Q: How does an antibody grip a surface crowded with carboxylates, yet broken up by arginines, tyrosines and small nonpolar patches? That is the problem at this site on an Aspergillus DUF6891 domain-containing protein.

The target is: MVAVQSRFIMNASNVNDITQDARLRVRMGLYSRAAILQQLVDIYELPEHGTTVVQQLIQSLWNQQREEESTWPDQPTDVEKLQAAFSRLEDEDRIICRMDYTCCQTCGDAEIGGEANESHTGYCFFHRQDTEAAVRGGGLSLRYSDLEEDSKDESLVHIGRKIAARRREEGLTVDWNGDPRKTIELYPFQWRVRLGRS

The starting Fv is: VH: QVQLVQSGAEVKKPGASVKVSCKGSGYFSGHFSLHWVRQAPGQRLEWIGEIRIQYGTIKYNQKFKGRVTLTVDISASTAYMELSSLRSEDTAVYYCARKNREIPKEIWGQGTLVTVSS VL: DVVMTQSPLSLPVTPGEPASISCRSSQSSRRRRRKIIPNWYLQKPGQSPQLLIYGVSERASGVPDRFSGSGSGTDFTLKISRVEAEDVGVYYCMQFYRSQRTFGQGTKVEIK

Folding the sequences together gives this model.
């Protein structure tokens, strides 16, 4: 689509990249349209007039996702089961749980201690790249640790066992051999999130 | 482009409070955190605290011992820092910064001079 | 508490010559999950700080390739391969640990 006026005109390469990124973020289902737009503005450094074009793109993708949602079974999604397990980990095991948390494991490990209070014993999260893989059908990798200065394998295994147990209790398939150096893998894992109103 | 515009300079007496605002021209997404940093004249940068929008988590530098309160008004795209029980050593330029936690991008406000004098 | 120590604190340079700034953290974690990953900031005269280097060695958008970061463990270095007049200002390293952010003392770079 080409505007005659001074509207932002994206080239073919930009349009494809922005469109795929927008589609992924809509499919994540974790953010409002306004939030997705701002994320894309930051990533692609969109000028003000280009922002309007991308806003319309997001709206179109949102509508397409809404139509797809109507075909999903009326039962808990794997993401809803995950959220239930996260709630139990936080409430009963005092383990901090975060979805789509930071860009990567290094940043997540560095930042998540700021979410903790004195009652917390450990953490569990997956980061943006893990979310992207899950949306694409690649299963979901969970990152975890204790909150100790010098973690011992024994403590790490204890945290991992609690995480794996809560996932299995919700009916999720867990692949973890008890090795604290390995992530806890949820596979198969079908990423489905019903979009909110905004 | 997103910008952060802070409220104007303030002159306060010891024991008073100050509330500095930081308005963004863009939406405050859940992947953002708002940080506050101050710089006393001739001194290093000093981190005051952060508010993480996605989970509402607030963390403060222990040095301020409950004298600082951070808030965010999402609908107004505005963050606030309130510092109470002001002392002369609180005289500084106060900066807000929006950190994007998905990508390594930071936007800083222009700074707000707070002068505490008797 | 974590202490970040910069050296030197004052660095007069001749334009076109290299500059090197070191930063040492008092934290001594050896766990790979909690590595030290400092950022570097430049505060030009009369301006707000700006992100220069993140993740030890990654340049922020728009930062010239004459700037580079390196290091591991507790010892980190910012290098400027050829100092230009626009590079004057105070350079800060910053790290976070358990959600506390700590800046170094700053290194004032100025032209001789």
């Amino acid at each position: 689509m080409v505007a005659v006026q001074s509207r932002f005109i994206m080239n073919a390469s930009n349009v494809n990249d922005i469109t795929q990124d927008a589609r992924l973020r809509v499919r994540m289902g974790l953010y409002s349209r306004a939030a997705i737009l701002q994320q894309l503005v930051d990533i692609y450094e969109l000028p003000e007039h280009g922002t309007t074009v991308v806003q319309q793109l997001i709206q179109s993708l949102w509508n397409q996702q809404r139509e797809e949602e109507s075909t999903w079974p009326d039962q808990p999604t794997d993401v809803e089961k995950l959220q239930a397990a996260f709630s139990r980990l936080e409430d009963e095991d005092r383990i901090i749980c975060r979805m789509d948390y930071t860009c990567c494991q290094t940043c997540g490990d560095a930042e998540i201690g700021g979410e903790a209070n004195e009652s917390h014993t450990g953490y569990c999260f997956f980061h943006r790249q893990d979310t992207e893989a899950a949306v694409r059908g690649g299963g979901l990798s969970l990152r975890y640790s204790d909150l100790e200065e010098d973690s011992k394998d024994e403590s790490l295994v204890h945290i991992g066992r609690k995480i794996a147990a809560r996932r299995r209790e919700e009916g999720l398939t867990v692949d973890w051999n008890g090795d604290p150096r390995k992530t806890i893998e949820l596979y198969p894992f079908q990423w489905r999130v019903r979009l909110g109103r905004s | 482009q997103v910008q952060l515009v802070q409220s104007g300079a303030e002159v306060k007496k010891p024991g008073a409070s100050v509330k500095v605002s930081c308005k963004g021209s863009g939406y405050f997404s859940g992947h953002f955190s708002l940080h506050w940093v101050r710089q006393a004249p001739g001194q290093r940068l000093e981190w005051i605290g952060e508010i993480r929008i996605q989970y509402g988590t607030i963390k403060y530098n222990q040095k301020f011992k409950g004298r600082v309160t951070l808030t965010v008004d999402i609908s107004a795209s505005t963050a606030y820092m309130e510092l109470s029980s002001l002392r002369s050593e609180d005289t500084a330029v106060y900066y807000c910064a929006r950190k994007n936690r998905e990508i390594p991008k930071e936007i800083w406000g222009q700074g707000t001079l707070v002068t505490v004098s008797s | 508490d974590v202490v970040m120590t910069q050296s030197p604190l004052s660095l007069p340079v001749t334009p076109g010559e290299p500059a090197s700034i070191s930063c040492r953290s008092s934290q001594s974690s050896r766990r790979r999950r909690r590595k030290i990953i400092p950022n570097w900031y430049l505060q030009k005269p009369g301006q707000s700080p700006q992100l220069l280097i993140y993740g030890v060695s990654e340049r922020a958008s728009g930062v010239p390739d004459r700037f580079s970061g390196s290091g591991s463990g507790t010892d980190f270095t910012l290098k400027i391969s050829r100092v230009e007049a626009e590079d004057v200002g105070v350079y800060y390293c910053m790290q976070f640990y358990r959600s506390q952010r700590t800046f170094g003392q700053g290194t004032k770079v100025e032209i001789k």

A: The structures and binding effects are all predictions, not measurements, and may be mistaken. Numbering is sequential along each chain. Antibody residues carry VH or VL, and all others are the target's. Each round builds on the parent, the best design so far.

Q: What comes of VH Tyr55Leu with VL Arg32Asn and VL Ser99Thr?

A: VH Tyr55 rests on target Arg98 and hydrogen-bonds to the Met99 backbone, VL Ser99 bonds to the Gly114 backbone, and VL Arg32 has no steady partner. The variant is predicted to bind much more weakly. It has no reliable placement, so contacts cannot explain why.

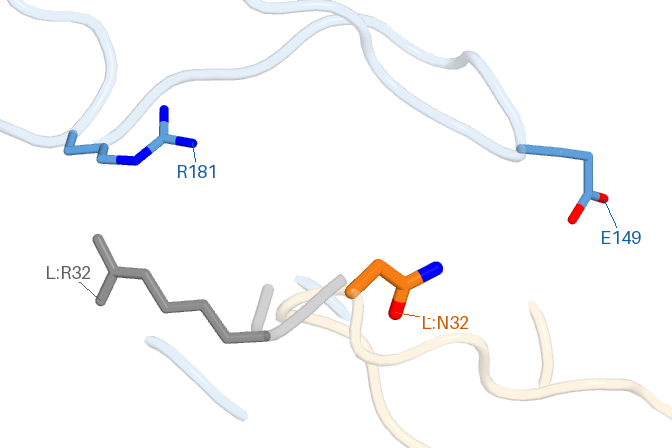
VL Arg32Asn, overlaid on the parent's pose near Glu149 and Arg181, with the old side chain gray, the new orange and target residues blue. In every panel, a dashed line is a polar contact in that particular model; the discussion ignores those that don't recur across predictions.

Q: And VL Arg33His, VL Ser61Arg and VL Phe96Val?

A: VL Arg33 bonds to the Tyr144 and Pro180 backbones, VL Ser61 grazes Glu45, and VL Phe96 covers Ala110 and Glu111. The set is predicted to be tolerated, without gain, so the parent stays. The histidine packs against Tyr123 and Leu147 and the arginine reaches Ile43, perhaps offsetting valine's poorer packing.

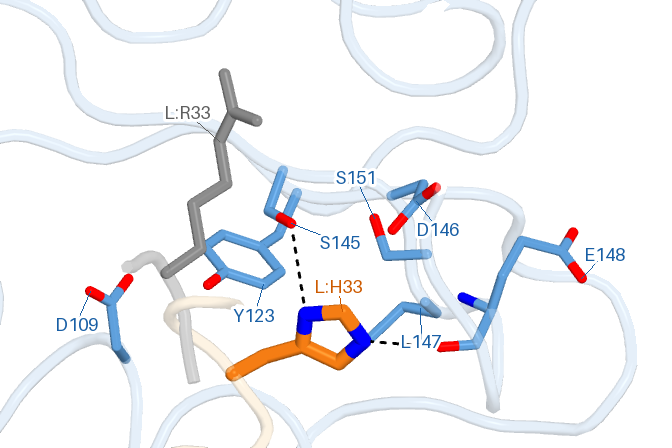
VL Arg33His near Tyr123, Ser145 and Leu147, with the parent overlaid on the new pose.

Q: What about VL Arg98Tyr and VL Ser99Tyr?

A: The arginine pairs with Glu149, and the serine bonds to Gly114. Predicted binding is about unchanged. VL Tyr98 finds no partner while VL Tyr99 lies against Gly114, suggesting that this salt bridge is dispensable.

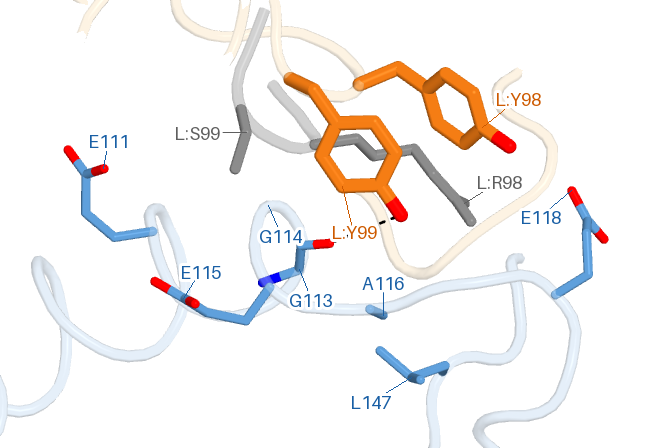
VL Ser99Tyr and VL Arg98Tyr near Gly113, Gly114 and Glu115.

Q: How do VH Asn100Ser and VL Ile37Met fare?

A: The asparagine hydrogen-bonds to Asp42, and the isoleucine sits on Thr106 and Ala110. The pair is predicted to be severely damaging. Serine loses Asp42, and methionine keeps only Thr106. A flexible chain may fit this patch less well than a branched one, though either mutation could be responsible.

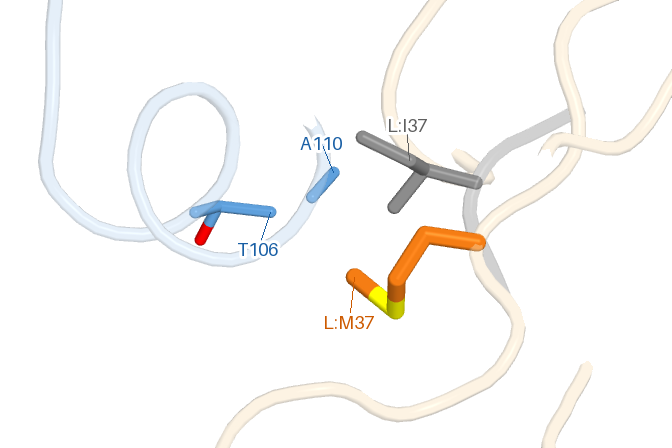
VL Ile37Met beside Thr106 and Ala110.

Q: What about VH His31Ile with VL Lys35Gln?

A: The histidine hydrogen-bonds to target Tyr31, Asp100 and Arg128, while the lysine has no lasting contact. This design is predicted to bind more tightly and becomes the parent. VH Ile31 merely brushes Asp42 and VL Gln35 stays free, but VH Phe32 moves onto target Tyr101, Thr102 and Glu111. The benefit may be indirect, and neither mutation can be singled out.

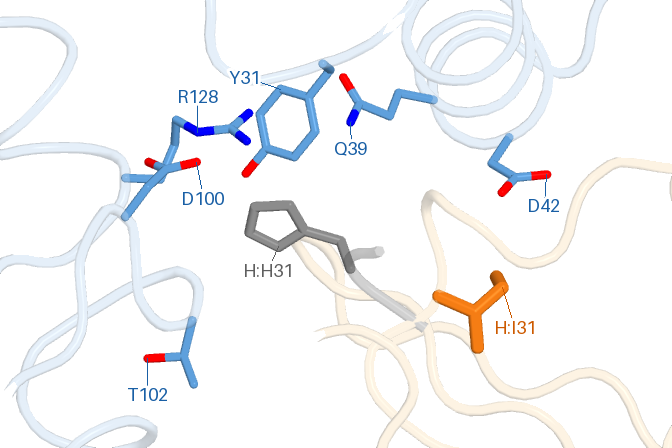
VH His31Ile among target Tyr31, Asp42, Asp100 and Arg128.

Q: And VH Tyr27Asn, VH Tyr55Trp and VL Arg32Lys?

A: In this parent, VH Tyr27 touches Ala34 and Gln38, VH Tyr55 lies on target Arg98 and Tyr101, and VL Arg32 pairs with Asp153. The mutations are predicted to be tolerated but are not kept. Lysine loses the salt bridge, yet asparagine holds Gln38 and tryptophan preserves the aromatic packing, which may suffice.

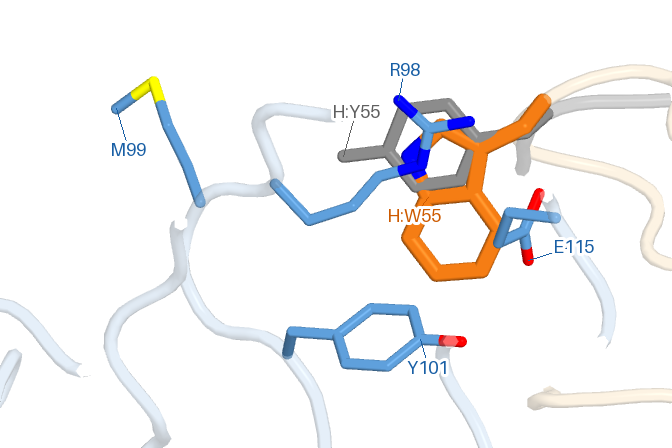
VH Tyr55Trp beside target Arg98, Met99 and Tyr101.

Q: What do VH Asn100Asp and VH Arg101Tyr do?

A: The asparagine bonds to Asp42. The arginine bonds to target Tyr31 and the Asp100 backbone, close to the like charge of Arg128. Predicted binding stays level. Aspartate loses Asp42, while the tyrosine packs along Thr102, Cys103 and Cys107 and bonds to Glu111, possibly compensating.

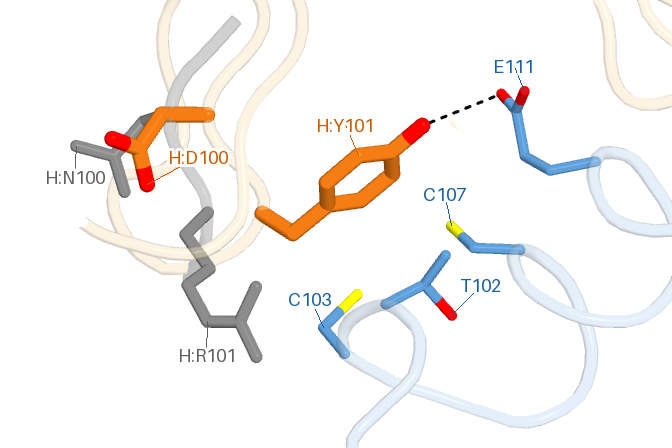
VH Arg101Tyr and VH Asn100Asp near Thr102, Cys103, Cys107 and Glu111, with the parent overlaid on the new pose.

Q: How about VH Arg52Lys with VH Arg101Gln?

A: VH Arg52 forms salt bridges with Glu111 and Glu115, and VH Arg101 sits against target Tyr31. Both together are predicted to be tolerated, with no advantage. Lysine keeps those bridges and glutamine keeps the bond to the Asp100 backbone, which probably explains the small effect.

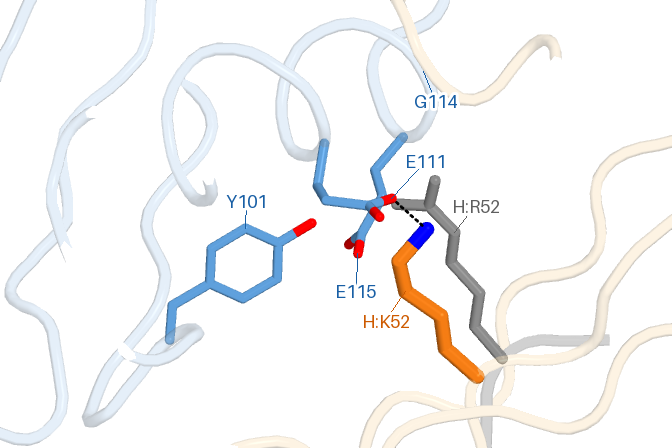
VH Arg52Lys near Glu111 and Glu115.

Q: And VH Glu102Trp with VL Arg98Trp?

A: The glutamate bridges Arg25 and Arg128, and the arginine pairs with Glu149. This variant is predicted to bind more weakly. VH Trp102 packs against target Tyr31 and Arg128, and VL Trp98 against Ala110 and Leu147, but the added surface apparently cannot replace the charge pairing.

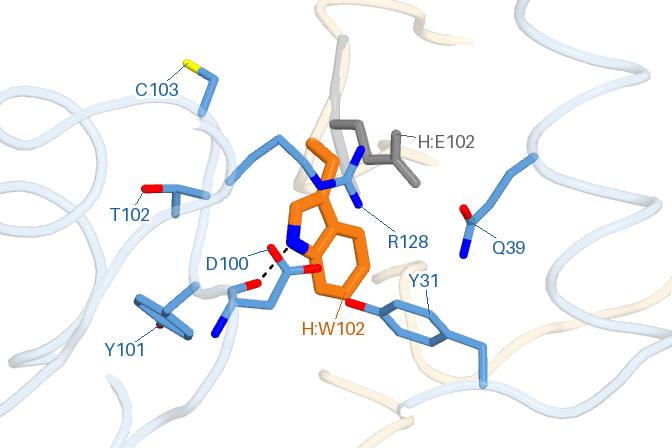
VH Glu102Trp among target Tyr31, Asp100, Thr102 and Arg128.

Q: What follows from VH Arg52Ile, VH Tyr55Arg and VH Arg98Lys?

A: The original residues engage, respectively, Glu111 and Glu115, target Arg98 and Tyr101, and Asp42. The combination is predicted to be damaging. Lysine retains Asp42, so the likelier causes are isoleucine's lost contacts and the new arginine's positive charge beside target Arg98.

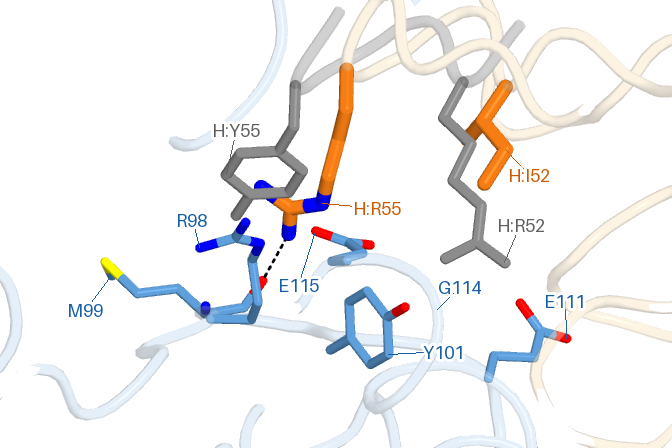
VH Tyr55Arg and VH Arg52Ile near target Arg98, Tyr101, Glu111 and Glu115.

Q: What about VH Arg101His with VL Ile37Leu?

A: The arginine contacts target Tyr31 and Asp100, and the isoleucine touches Thr106. The design is predicted to bind more weakly. Histidine bonds to Glu111, leucine still meets Thr106, and VH Phe32 leaves its patch. That departure also occurs in a tolerated round, so the contacts give no clear explanation.

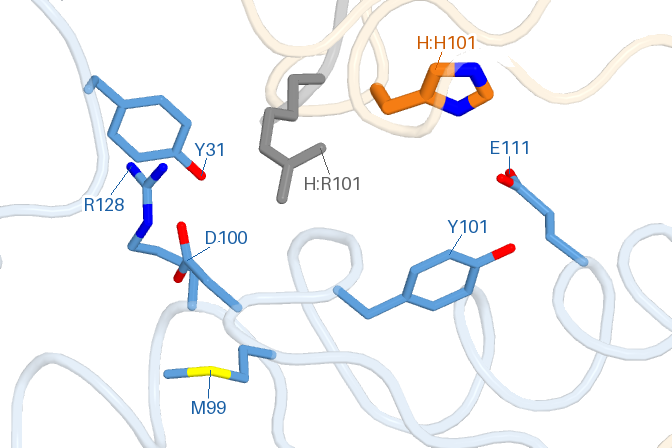
VH Arg101His near target Tyr31, Asp100, Glu111 and Arg128.

Q: And VH Arg101Glu, VL Arg32Ile and VL Ile37Tyr?

A: These alter the same positions plus VL Arg32, which holds Asp153 and Leu156. They are predicted to be damaging. The pose shifts, VL Ile32 makes no steady contact, and VL Tyr37 stays on Thr106. The new glutamate lies near Glu111, where repulsion may contribute.

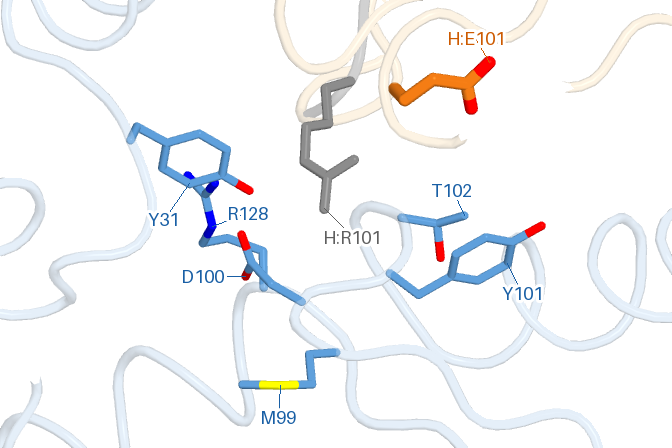
VH Arg101Glu near target Tyr31, Asp100 and Arg128.

Q: How do VH Phe32Asn, VH Glu102Asp and VL Ser99His fare?

A: The phenylalanine covers target Tyr101, Thr102 and Glu111, the glutamate spans Arg25 and Arg128, and the serine skims Gly113 and Gly114. The result is predicted to bind more weakly. Histidine meets Gly114, but asparagine disengages and aspartate reaches only Arg128. Losing the ring, shortening the acid, or both may be the cost.

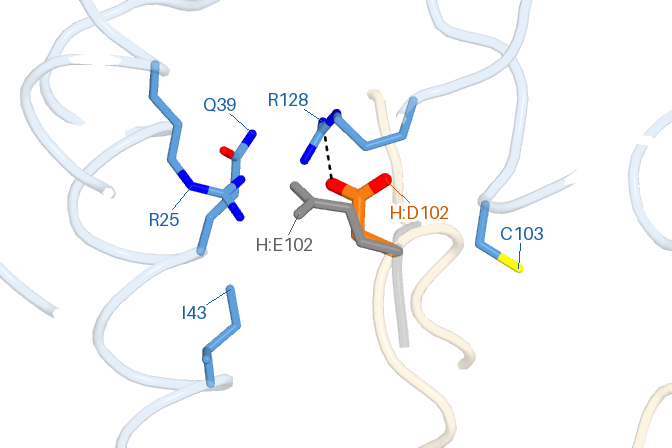
VH Glu102Asp near Arg25 and Arg128.

Q: What about VH Ile31Tyr with VL Arg34Thr?

A: The isoleucine grazes Asp42, and the arginine leans on Leu147. The pair is predicted to be neutral, leaving the parent in place. Tyrosine packs against Gln39 and threonine bonds to the Asp109 backbone, suggesting that both positions have alternative partners.

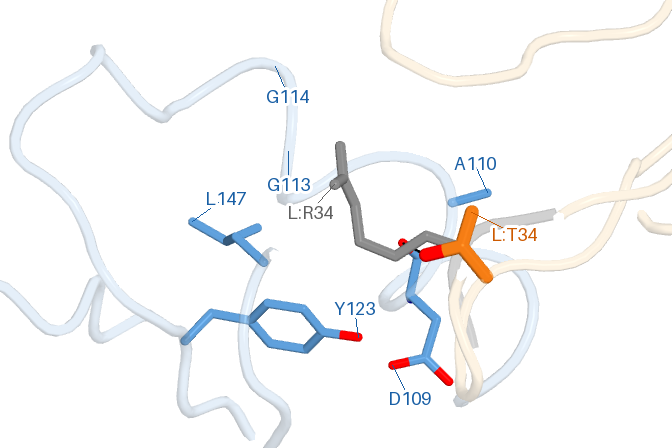
VL Arg34Thr near Asp109 and Leu147.

Q: And VH Arg52Ser with VH Glu102Arg?

A: The arginine pairs with Glu111 and Glu115, and the glutamate with Arg25 and Arg128. This variant is predicted to bind far more weakly. No dependable pose emerges, but removing both sets of salt bridges and pointing a positive charge toward arginines is a plausible cause.

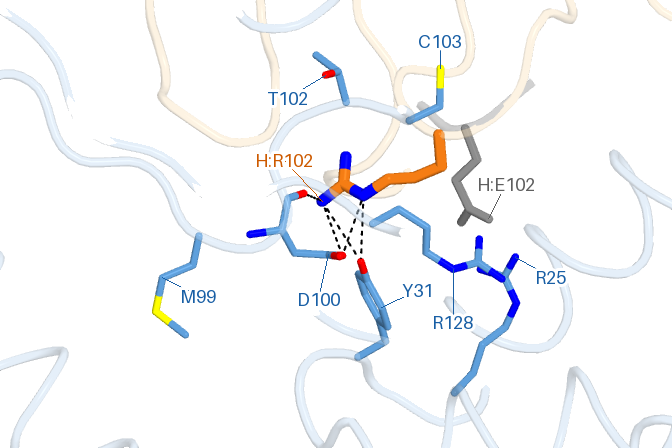
VH Glu102Arg with Arg25 and Arg128.

Q: What comes of VH Phe32Tyr, VH Arg101His and VL Arg98Gly?

A: VH Phe32 lies on target Tyr101, Thr102 and Glu111, VH Arg101 contacts target Tyr31 near Arg128, and VL Arg98 pairs with Glu149. The set is predicted to be advantageous and is carried forward. Tyrosine packs against and hydrogen-bonds to Gln38 and Asp42, histidine bonds to Glu111, and glycine brushes Gly113 and Gly114. The added hydroxyl and reduced repulsion from Arg128 may help, although the same histidine appears in a losing round and no mutation is isolated.

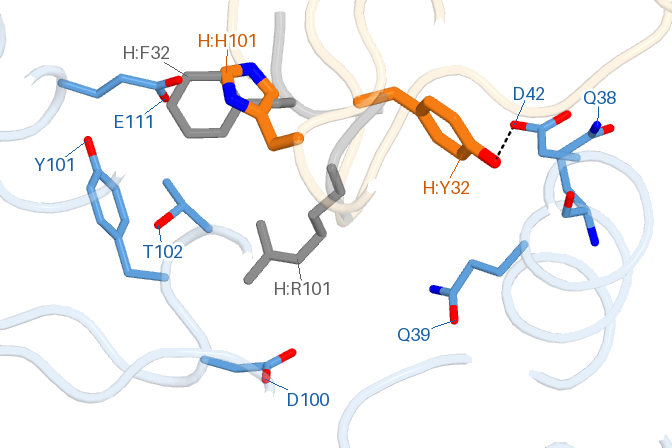
VH Arg101His and VH Phe32Tyr near Gln38, Asp42 and Glu111.

Q: Which design is best overall?

A: That one, which is predicted to bind much more tightly than the start, with a confidently modelled interface. It carries VH His31Ile, VH Phe32Tyr, VH Arg101His, VL Lys35Gln and VL Arg98Gly.

Its sequence is: VH: QVQLVQSGAEVKKPGASVKVSCKGSGYFSGIYSLHWVRQAPGQRLEWIGEIRIQYGTIKYNQKFKGRVTLTVDISASTAYMELSSLRSEDTAVYYCARKNHEIPKEIWGQGTLVTVSS VL: DVVMTQSPLSLPVTPGEPASISCRSSQSSRRRRRQIIPNWYLQKPGQSPQLLIYGVSERASGVPDRFSGSGSGTDFTLKISRVEAEDVGVYYCMQFYGSQRTFGQGTKVEIK

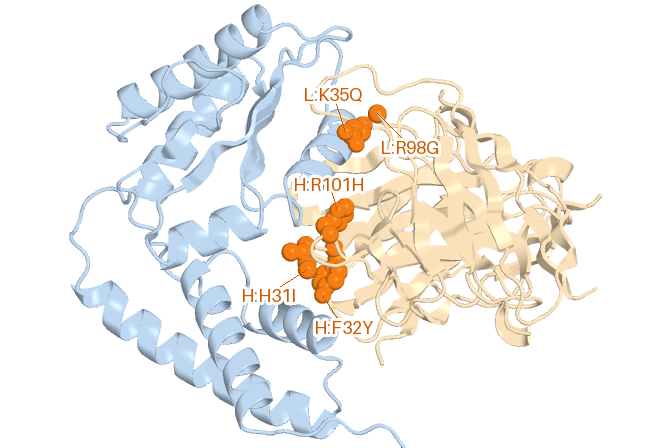
The final complex, with the target pale blue, the binder pale orange and side chains that differ from the start as orange spheres.

Q: So what does this target want from a binder?

A: Mutations come in groups, so the lessons are inferences. The predictions favor a glutamate at VH 102, long enough to span Arg25 and Arg128, and an aromatic ring at VH 55. Around Asp42 they favor the hydrogen-bond donors VH Tyr32 and VH Asn100, with the charge of VH Arg98. VH His101 bonds to Glu111, VH Ile31, VL Ile37 and VL Phe96 supply nonpolar packing, and the arginines at VL 30 to 34 meet acidic residues and exposed backbone.

The predictions disfavor a positive charge at VH 55 or VH 102, an acid at VH 101, a small polar residue at VH 32, and replacing VL Ile37. They also lean toward keeping VH 52 basic, although it has no steady contact in the final model. Overall, they favor matching each charge to its local neighbors over adding bulk or positive charge everywhere.